Engineer: An arginine on a helix lined with charged residues sits at the centre of this site. The target is a RelE/ParE family toxin from a Campylobacterales type II toxin-antitoxin system, and the binder is an antibody Fv.

Target sequence: MVWNVEFVNEKAKSEFVELPQELLARGTRIIELLERKGNAVGEPHTKNIGDGLFEIRIKASNRIARSIYCYEVNKRIIVLLTFIKKSNKIPKNMLDLAKIKGF

Starting Fv: VH: QVQLQQSGPRLVRPSQTLSLTCAISGDSVSNEGYAWSWIRQSPSRGLEWLGRTFADDSEFNKYAVSVESRITVNPDTSRNQFTLQLNSVTPEDTALYYCARGDYPVGTRDLFEYWGQGTLVTVSS VL: QSALTQPASVSGSPGQSITISCTGTSSDIGGYDDIHWYQQHPDKAPKVLLYEVSKRPSGVSSRFSGSKSGNTASLTISGLQAEDQADYHCQSYTSYSPAVFGGGTKLTVL

Co-folded model of the target and the binder:
Amino acid sequence: MVWNVEFVNEKAKSEFVELPQELLARGTRIIELLERKGNAVGEPHTKNIGDGLFEIRIKASNRIARSIYCYEVNKRIIVLLTFIKKSNKIPKNMLDLAKIKGF
Amino acid sequence: QVQLQQSGPRLVRPSQTLSLTCAISGDSVSNEGYAWSWIRQSPSRGLEWLGRTFADDSEFNKYAVSVESRITVNPDTSRNQFTLQLNSVTPEDTALYYCARGDYPVGTRDLFEYWGQGTLVTVSS
Amino acid sequence: QSALTQPASVSGSPGQSITISCTGTSSDIGGYDDIHWYQQHPDKAPKVLLYEVSKRPSGVSSRFSGSKSGNTASLTISGLQAEDQADYHCQSYTSYSPAVFGGGTKLTVL
């Protein structure tokens, strides 16, 4: 079964594609996994973070990034935002923004 | 400055294993931004992607369905190279084999900017 | 696994424009912009001509242009020159087969 991975808007797409090359390449690998397996993908690549939101966990070299996504009907996965992580926790402003975009 | 240099036998007997090596200069096989692929070309099938490896995470290795039961692509970080092993070959595996470095970002997935020189492998008794 | 269809051959005279088509489905050409074109001269490895539908790498002439409409990608060569005589391959991404190639097109410059 094939899942469709989409970006909610051009800003969300720009955030992802403008990642440093190694993070972008790694994030792209995980997007391919989601296209094939959808909700069967789990740790270490994705994680349920509550409130209908999930994260793609991107690690490359000495940097970490996260993409926040949600599921929609008809096997659609919607990427809401992407950021380079500076701590173990998702910043509250990013989580709040993801909940607004995911709605 | 990225160069891929291939080596390996040009004649292989049916039922044996085809082994080719691709040596990399000007880049590292461990570069997380790229995948390292094998592609073959024949008059009857044209260009045919066979598989790729990511030296930092083999979970993302992928092989073409047509060969997935017989193929392995492995990085060798100590020698900065990667290899193709294709088991149980038949005359239908006769082809010109290339190694290539592939981009992976969305939009340029599997863009092969750098190719090896090619190795014509004949599978024959 | 979807096959991409290219004409087996095309021909043109110096100075003319020619177009090579690459037709797939909504699962490849129609669904993704990871669409690349390669030029291959005899006894040489393929060389990137266009990537991401229409983008040219540094060093590729603006005589080469690309587009897509629906399930068909197109490579156009304007001002045809003798050096353009080569094989041309298209490539697309799919979620089930990361690198799907067309059958190739032999361009003859008359």

How do they meet?

Analyst: That arginine is Arg29, against which H:Phe54, H:Phe60 and H:Tyr104 pack. Binder aspartates pair with it and Arg26, while binder arginines pair with Glu32 and Glu35. H: and L: mark the heavy and light chains, target residues have no prefix, and numbering is sequential along each chain. Every structure and effect on binding here comes from a computational prediction, not a measurement.

Engineer: What does H:E59T do in CDR-H2?

Analyst: Predicted binding is essentially unchanged, and the baseline, our best design so far, stays. H:Glu59 rests against His45 and hydrogen-bonds to it. Threonine makes no lasting contact, so that interaction looks dispensable.

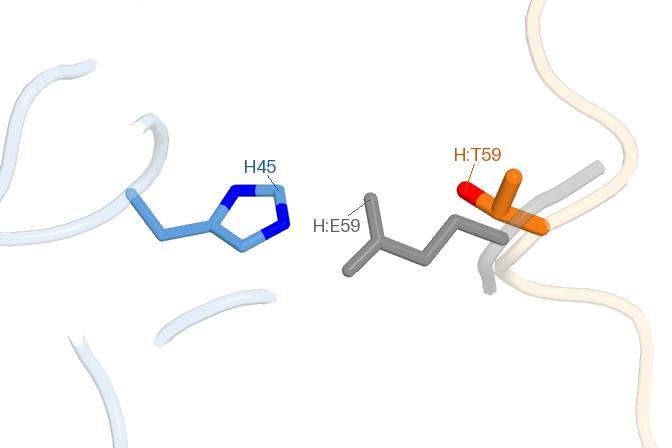
H:E59T beside His45, with the old side chain gray, the new one orange and the target residue blue. Each close-up shows one of several predicted models, with close polar atoms joined by dashes; the text counts only contacts that most of the models share.

Engineer: And H:N31G + L:Y32N?

Analyst: The modelled interface deteriorates. H:Asn31 has no stable contact and L:Tyr32 only grazes Glu35, so their contacts don't explain the loss. The mutant cannot be placed reliably on the target.

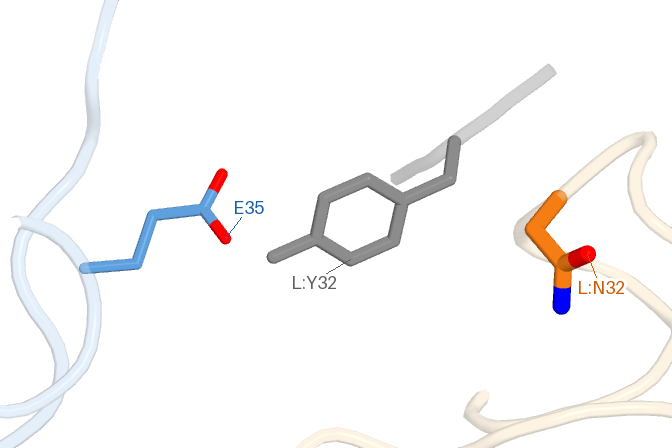
L:Y32N near Glu35.

Engineer: What about H:N31D + H:R52G?

Analyst: Predicted affinity falls sharply, and the binding pose is uncertain. Glycine cannot replace the salt bridge from H:Arg52 to Glu32. That is a plausible cause, though the other swap may contribute.

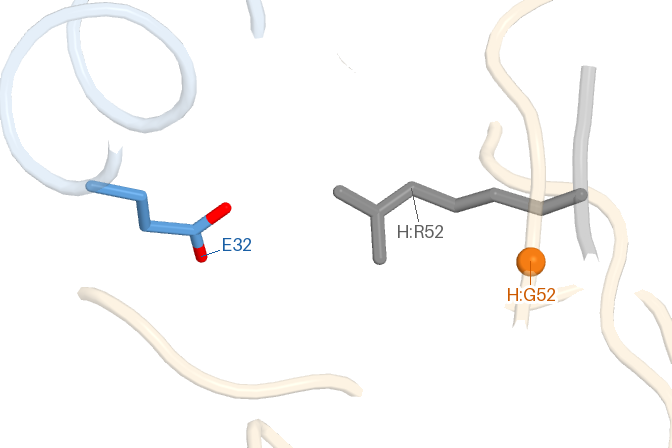
H:R52G near Glu32.

Engineer: How does H:G33A + L:Y93R fare?

Analyst: Predicted binding is improved, and this mutant becomes the baseline. In CDR-H1, H:Ala33 packs against Gln21, which glycine hardly reaches. In CDR-L3, L:Arg93 forms a salt bridge with Glu32, replacing tyrosine's packing against Glu32 and Glu35 and its hydrogen bond to Glu35. H:Tyr104 loses its contacts with Arg29 and Glu32. A positive charge should suit this acidic patch, but either swap could supply the gain.

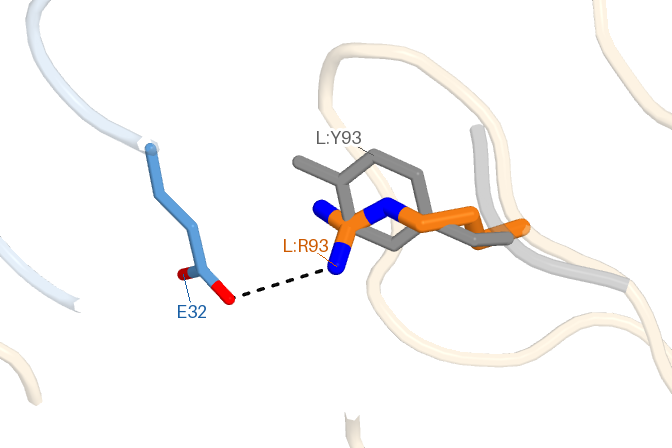
L:Y93R near Glu32, with the old binder laid onto the new pose.

Engineer: What follows from H:D56K + H:D57Q?

Analyst: The pair is predicted to destabilize the complex severely, leaving no dependable pose. H:Asp56 pairs with Arg29 and H:Asp57 with Arg26. Removing both negative charges and adding a positive one probably makes CDR-H2 a poor match for those arginines.

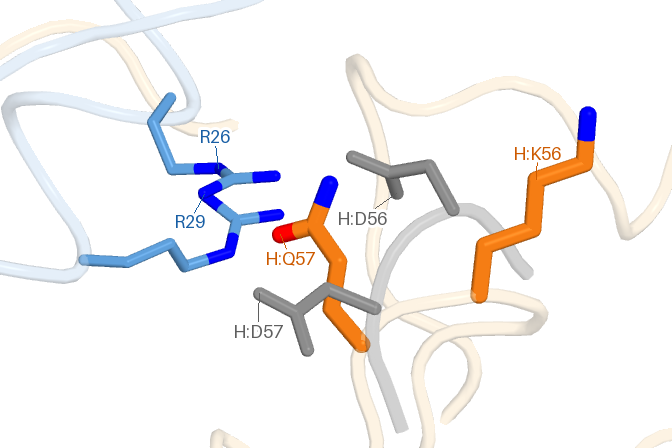
H:D56K + H:D57Q with Arg26 and Arg29.

Engineer: And H:V106G in CDR-H3?

Analyst: Predicted affinity rises, so the swap joins the baseline. Valine packs against Val17, whereas glycine only brushes Val17 and Leu24. Elsewhere, H:Ala33 gains packing with Glu22 and H:Tyr104 with Ala25, while L:Arg93 switches from Glu32 to Glu35. A smaller, more flexible residue may let the surrounding loops settle better.

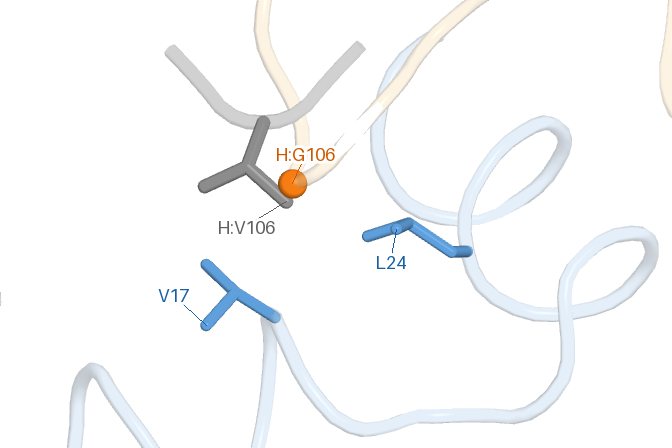
H:V106G with Val17 and Leu24.

Engineer: What happens with H:F60H + L:R93H?

Analyst: Predicted binding is greatly reduced. H:Phe60 lies against Arg29, Ile30, Leu33 and His45, but the smaller, more polar histidine keeps only Arg29 and Leu33. L:His93, probably uncharged, loses the Glu35 salt bridge. Both losses could matter.

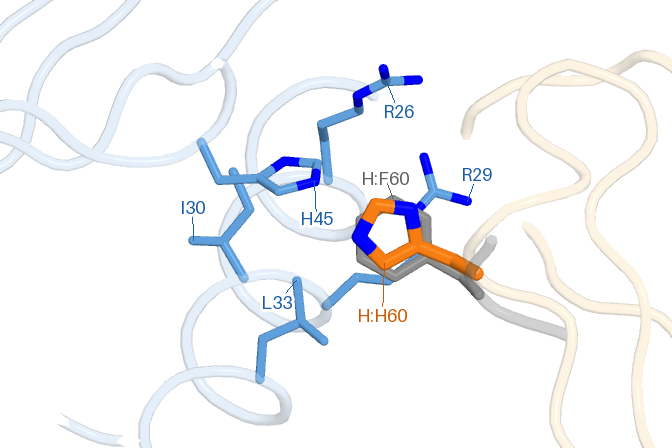
H:F60H among Arg26, Arg29, Ile30, Leu33 and His45.

Engineer: How about H:A33E?

Analyst: It is predicted to be damaging. Glutamate keeps alanine's packing with Gln21 and Glu22 but brings a negative charge close to Glu22, which suggests repulsion. The bridge between L:Arg93 and Glu35 also disappears.

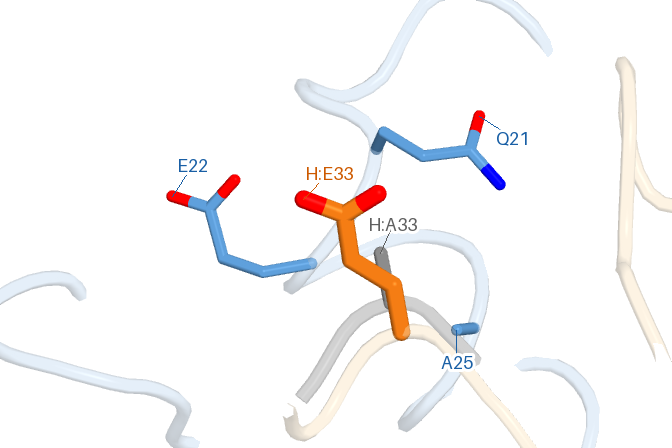
H:A33E beside Gln21, Glu22 and Ala25.

Engineer: What does H:R109Y + L:Y96I do?

Analyst: The modelled interface deteriorates badly, and no trustworthy pose emerges. In the baseline, H:Arg109 lies against Thr28 and bridges Glu32 and Glu35. L:Tyr96 hydrogen-bonds to the Met1 backbone and touches Val2 and Arg36. The replacements can supply neither those salt bridges nor that hydrogen bond, which may explain the drop.

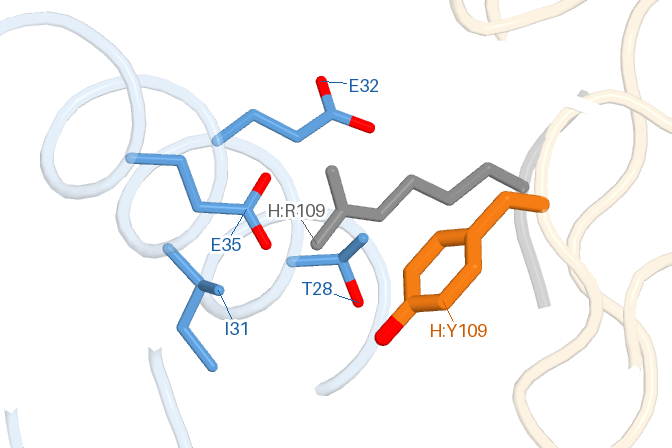
H:R109Y with Thr28, Ile31, Glu32 and Glu35.

Engineer: And H:E32A + L:Y96G?

Analyst: This mutant is predicted to be tolerated, with no clear gain, so the baseline stays. H:Ala32 gives up glutamate's contacts with Ala60 and Ser61, but still touches Glu22, and its backbone hydrogen-bonds to Arg29. L:Gly96 loses tyrosine's contacts, and L:Arg93 moves back to Glu32. Neither replaced side chain seems essential.

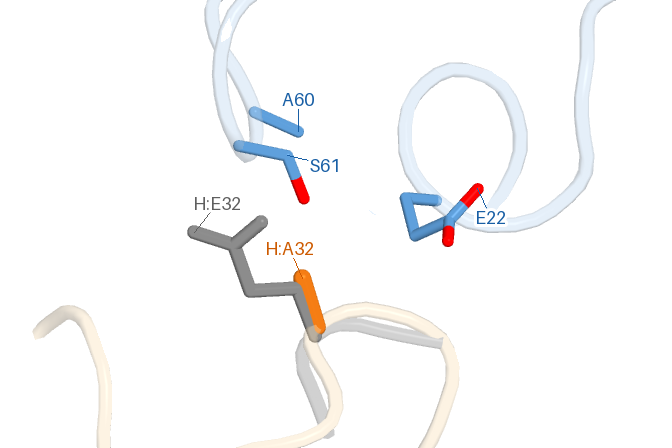
H:E32A with Glu22, Ala60 and Ser61.

Engineer: What about H:R109N alone?

Analyst: Predicted affinity falls. Short, neutral asparagine holds none of arginine's contacts with Thr28, Glu32 or Glu35. This isolates the position and suggests that reach and positive charge matter there.

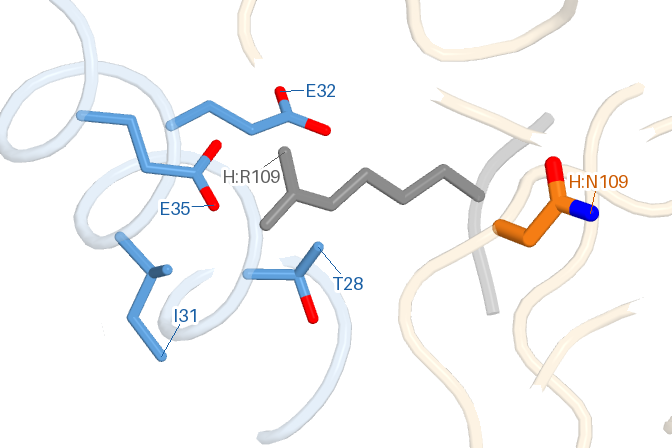
H:R109N with Thr28, Ile31, Glu32 and Glu35.

Engineer: How does H:F54E + H:F60Y fare?

Analyst: It is predicted to be highly damaging. H:Glu54 still packs against Arg29 and adds salt bridges to Arg26 and Arg29, but H:Asp57 loses its own bridge to Arg26. H:Tyr60 keeps only Arg29, perhaps because its hydroxyl fits poorly near Ile30 and Leu33. New salt bridges do not guarantee a net gain.

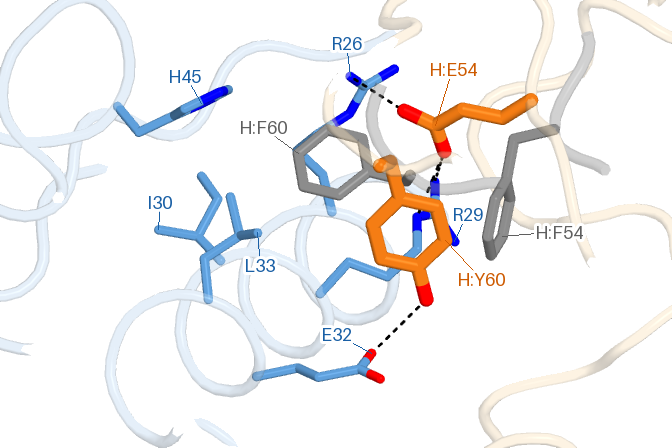
H:F54E + H:F60Y with Arg26, Arg29, Ile30, Leu33 and His45.

Engineer: What comes of H:G106Q + H:G107V?

Analyst: Predicted binding is sharply reduced. Both glycines only skim the target, whereas H:Gln106 packs against Val17 and H:Val107 against Phe16 and Val17. However, H:Glu32 and H:Ala33 lose Glu22, and L:Arg93 trades Glu35 for Glu32. Bulk here may unsettle the other loops.

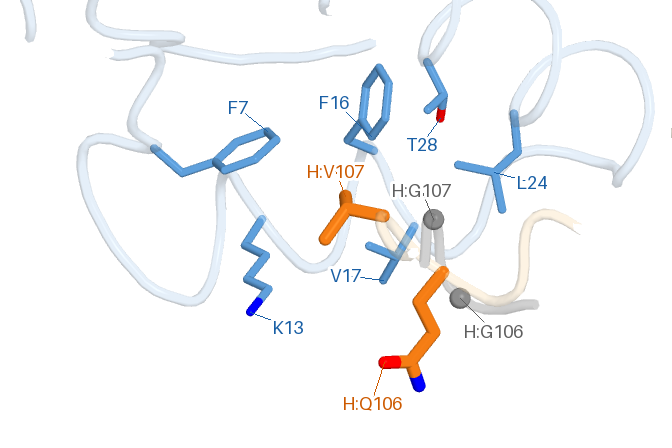
H:G106Q + H:G107V with Phe16, Val17, Leu24 and Thr28.

Engineer: And H:R52Y + L:Y96D?

Analyst: These swaps are predicted to destabilize the complex greatly, and its geometry is unresolved. H:Arg52 and its bridge to Glu32 are removed again, while aspartate replaces the ring contacting Met1, Val2 and Arg36. Since L:Tyr96 seems dispensable, I suspect the lost arginine, though the new negative charge could also hurt.

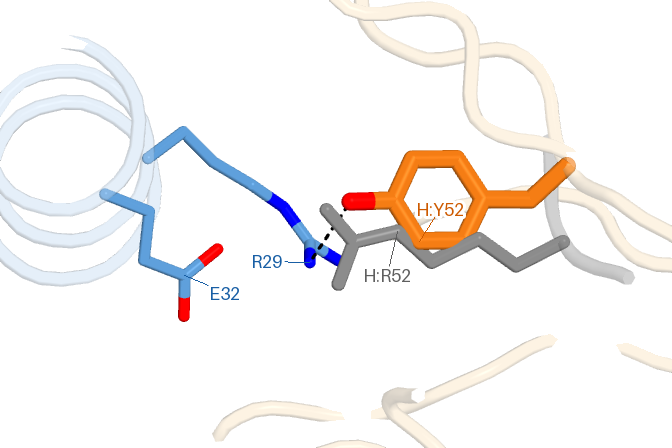
H:R52Y near Arg29 and Glu32.

Engineer: What does H:G107W + H:R109S do?

Analyst: The modelled interface deteriorates. Tryptophan reaches Phe7, Phe16, Val17 and Ile31, a hydrophobic patch that glycine leaves alone, but serine loses arginine's contacts. The pose also shifts, bringing H:Arg52 near the similarly charged Arg29. Tryptophan's own effect cannot be separated out.

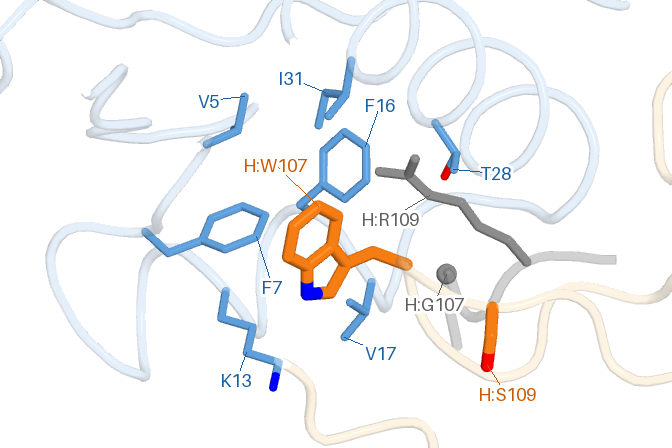
H:G107W + H:R109S with Phe7, Phe16, Val17, Thr28 and Ile31.

Engineer: How about H:F54L + H:G102V?

Analyst: The pair is predicted to be advantageous and is carried forward. Leucine packs against Arg29 as phenylalanine does, and neither H:Gly102 nor H:Val102 keeps contact with the target. H:Tyr104 regains Arg29, while packing is lost between H:Glu59 and His45 and between H:Arg109 and Thr28. Valine might shape CDR-H3, but the contacts don't reveal which swap helps.

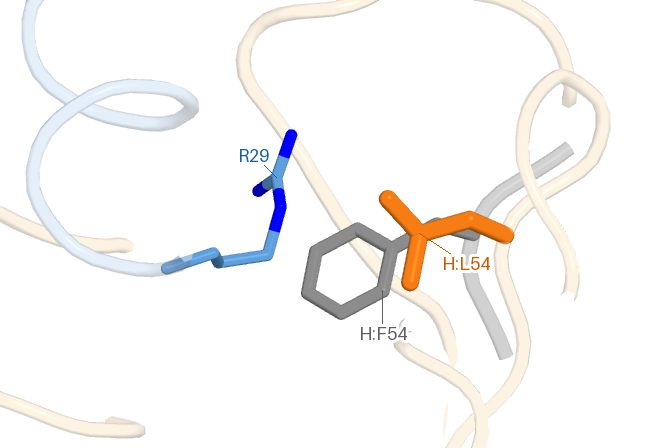
H:F54L beside Arg29.

Engineer: Which design ranks highest overall?

Analyst: The one carrying H:G33A + H:F54L + H:G102V + H:V106G + L:Y93R. Its predicted binding is greatly improved over the start, and its interface is modelled with confidence.

Its sequence: VH: QVQLQQSGPRLVRPSQTLSLTCAISGDSVSNEAYAWSWIRQSPSRGLEWLGRTLADDSEFNKYAVSVESRITVNPDTSRNQFTLQLNSVTPEDTALYYCARVDYPGGTRDLFEYWGQGTLVTVSS VL: QSALTQPASVSGSPGQSITISCTGTSSDIGGYDDIHWYQQHPDKAPKVLLYEVSKRPSGVSSRFSGSKSGNTASLTISGLQAEDQADYHCQSRTSYSPAVFGGGTKLTVL

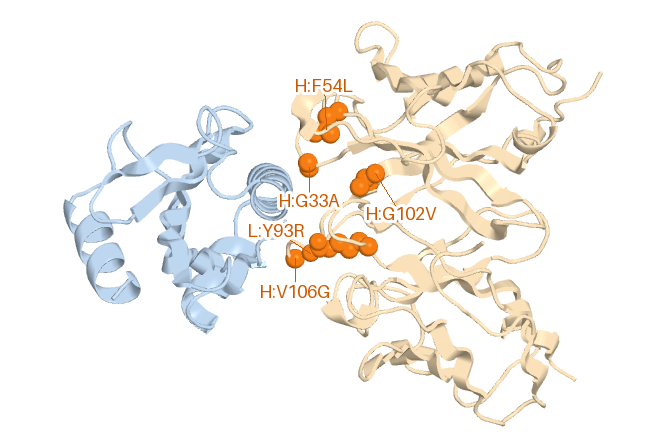
The whole final complex, with the target pale blue, the binder pale orange and side chains that differ from the start as orange spheres.

Engineer: So what does this target want from a binder?

Analyst: The predictions favor matching the charges along its helix. Glu32 and Glu35 suit long, positive side chains: H:Arg52, H:Arg109 and L:Arg93, although only H:Arg109 is supported by a single swap. Near Arg26 and Arg29, they favor keeping H:Asp56 and H:Asp57, with the latter holding the final salt bridge to Arg26.

They also favor nonpolar packing around Arg29, with H:Phe60 extending to Ile30, Leu33 and His45, and H:Leu54 and H:Tyr104 alongside. Small residues suit other spots: H:Ala33 against Gln21 and Glu22, and H:Gly106 in CDR-H3. The side chains of H:Glu32, H:Glu59 and L:Tyr96 look more negotiable.

The changes to avoid, as modelled, are an acid beside Glu22, loss of the arginines facing the acidic patch, and probably a more polar ring in place of H:Phe60 or enlargement of H:Gly106 and H:Gly107 together.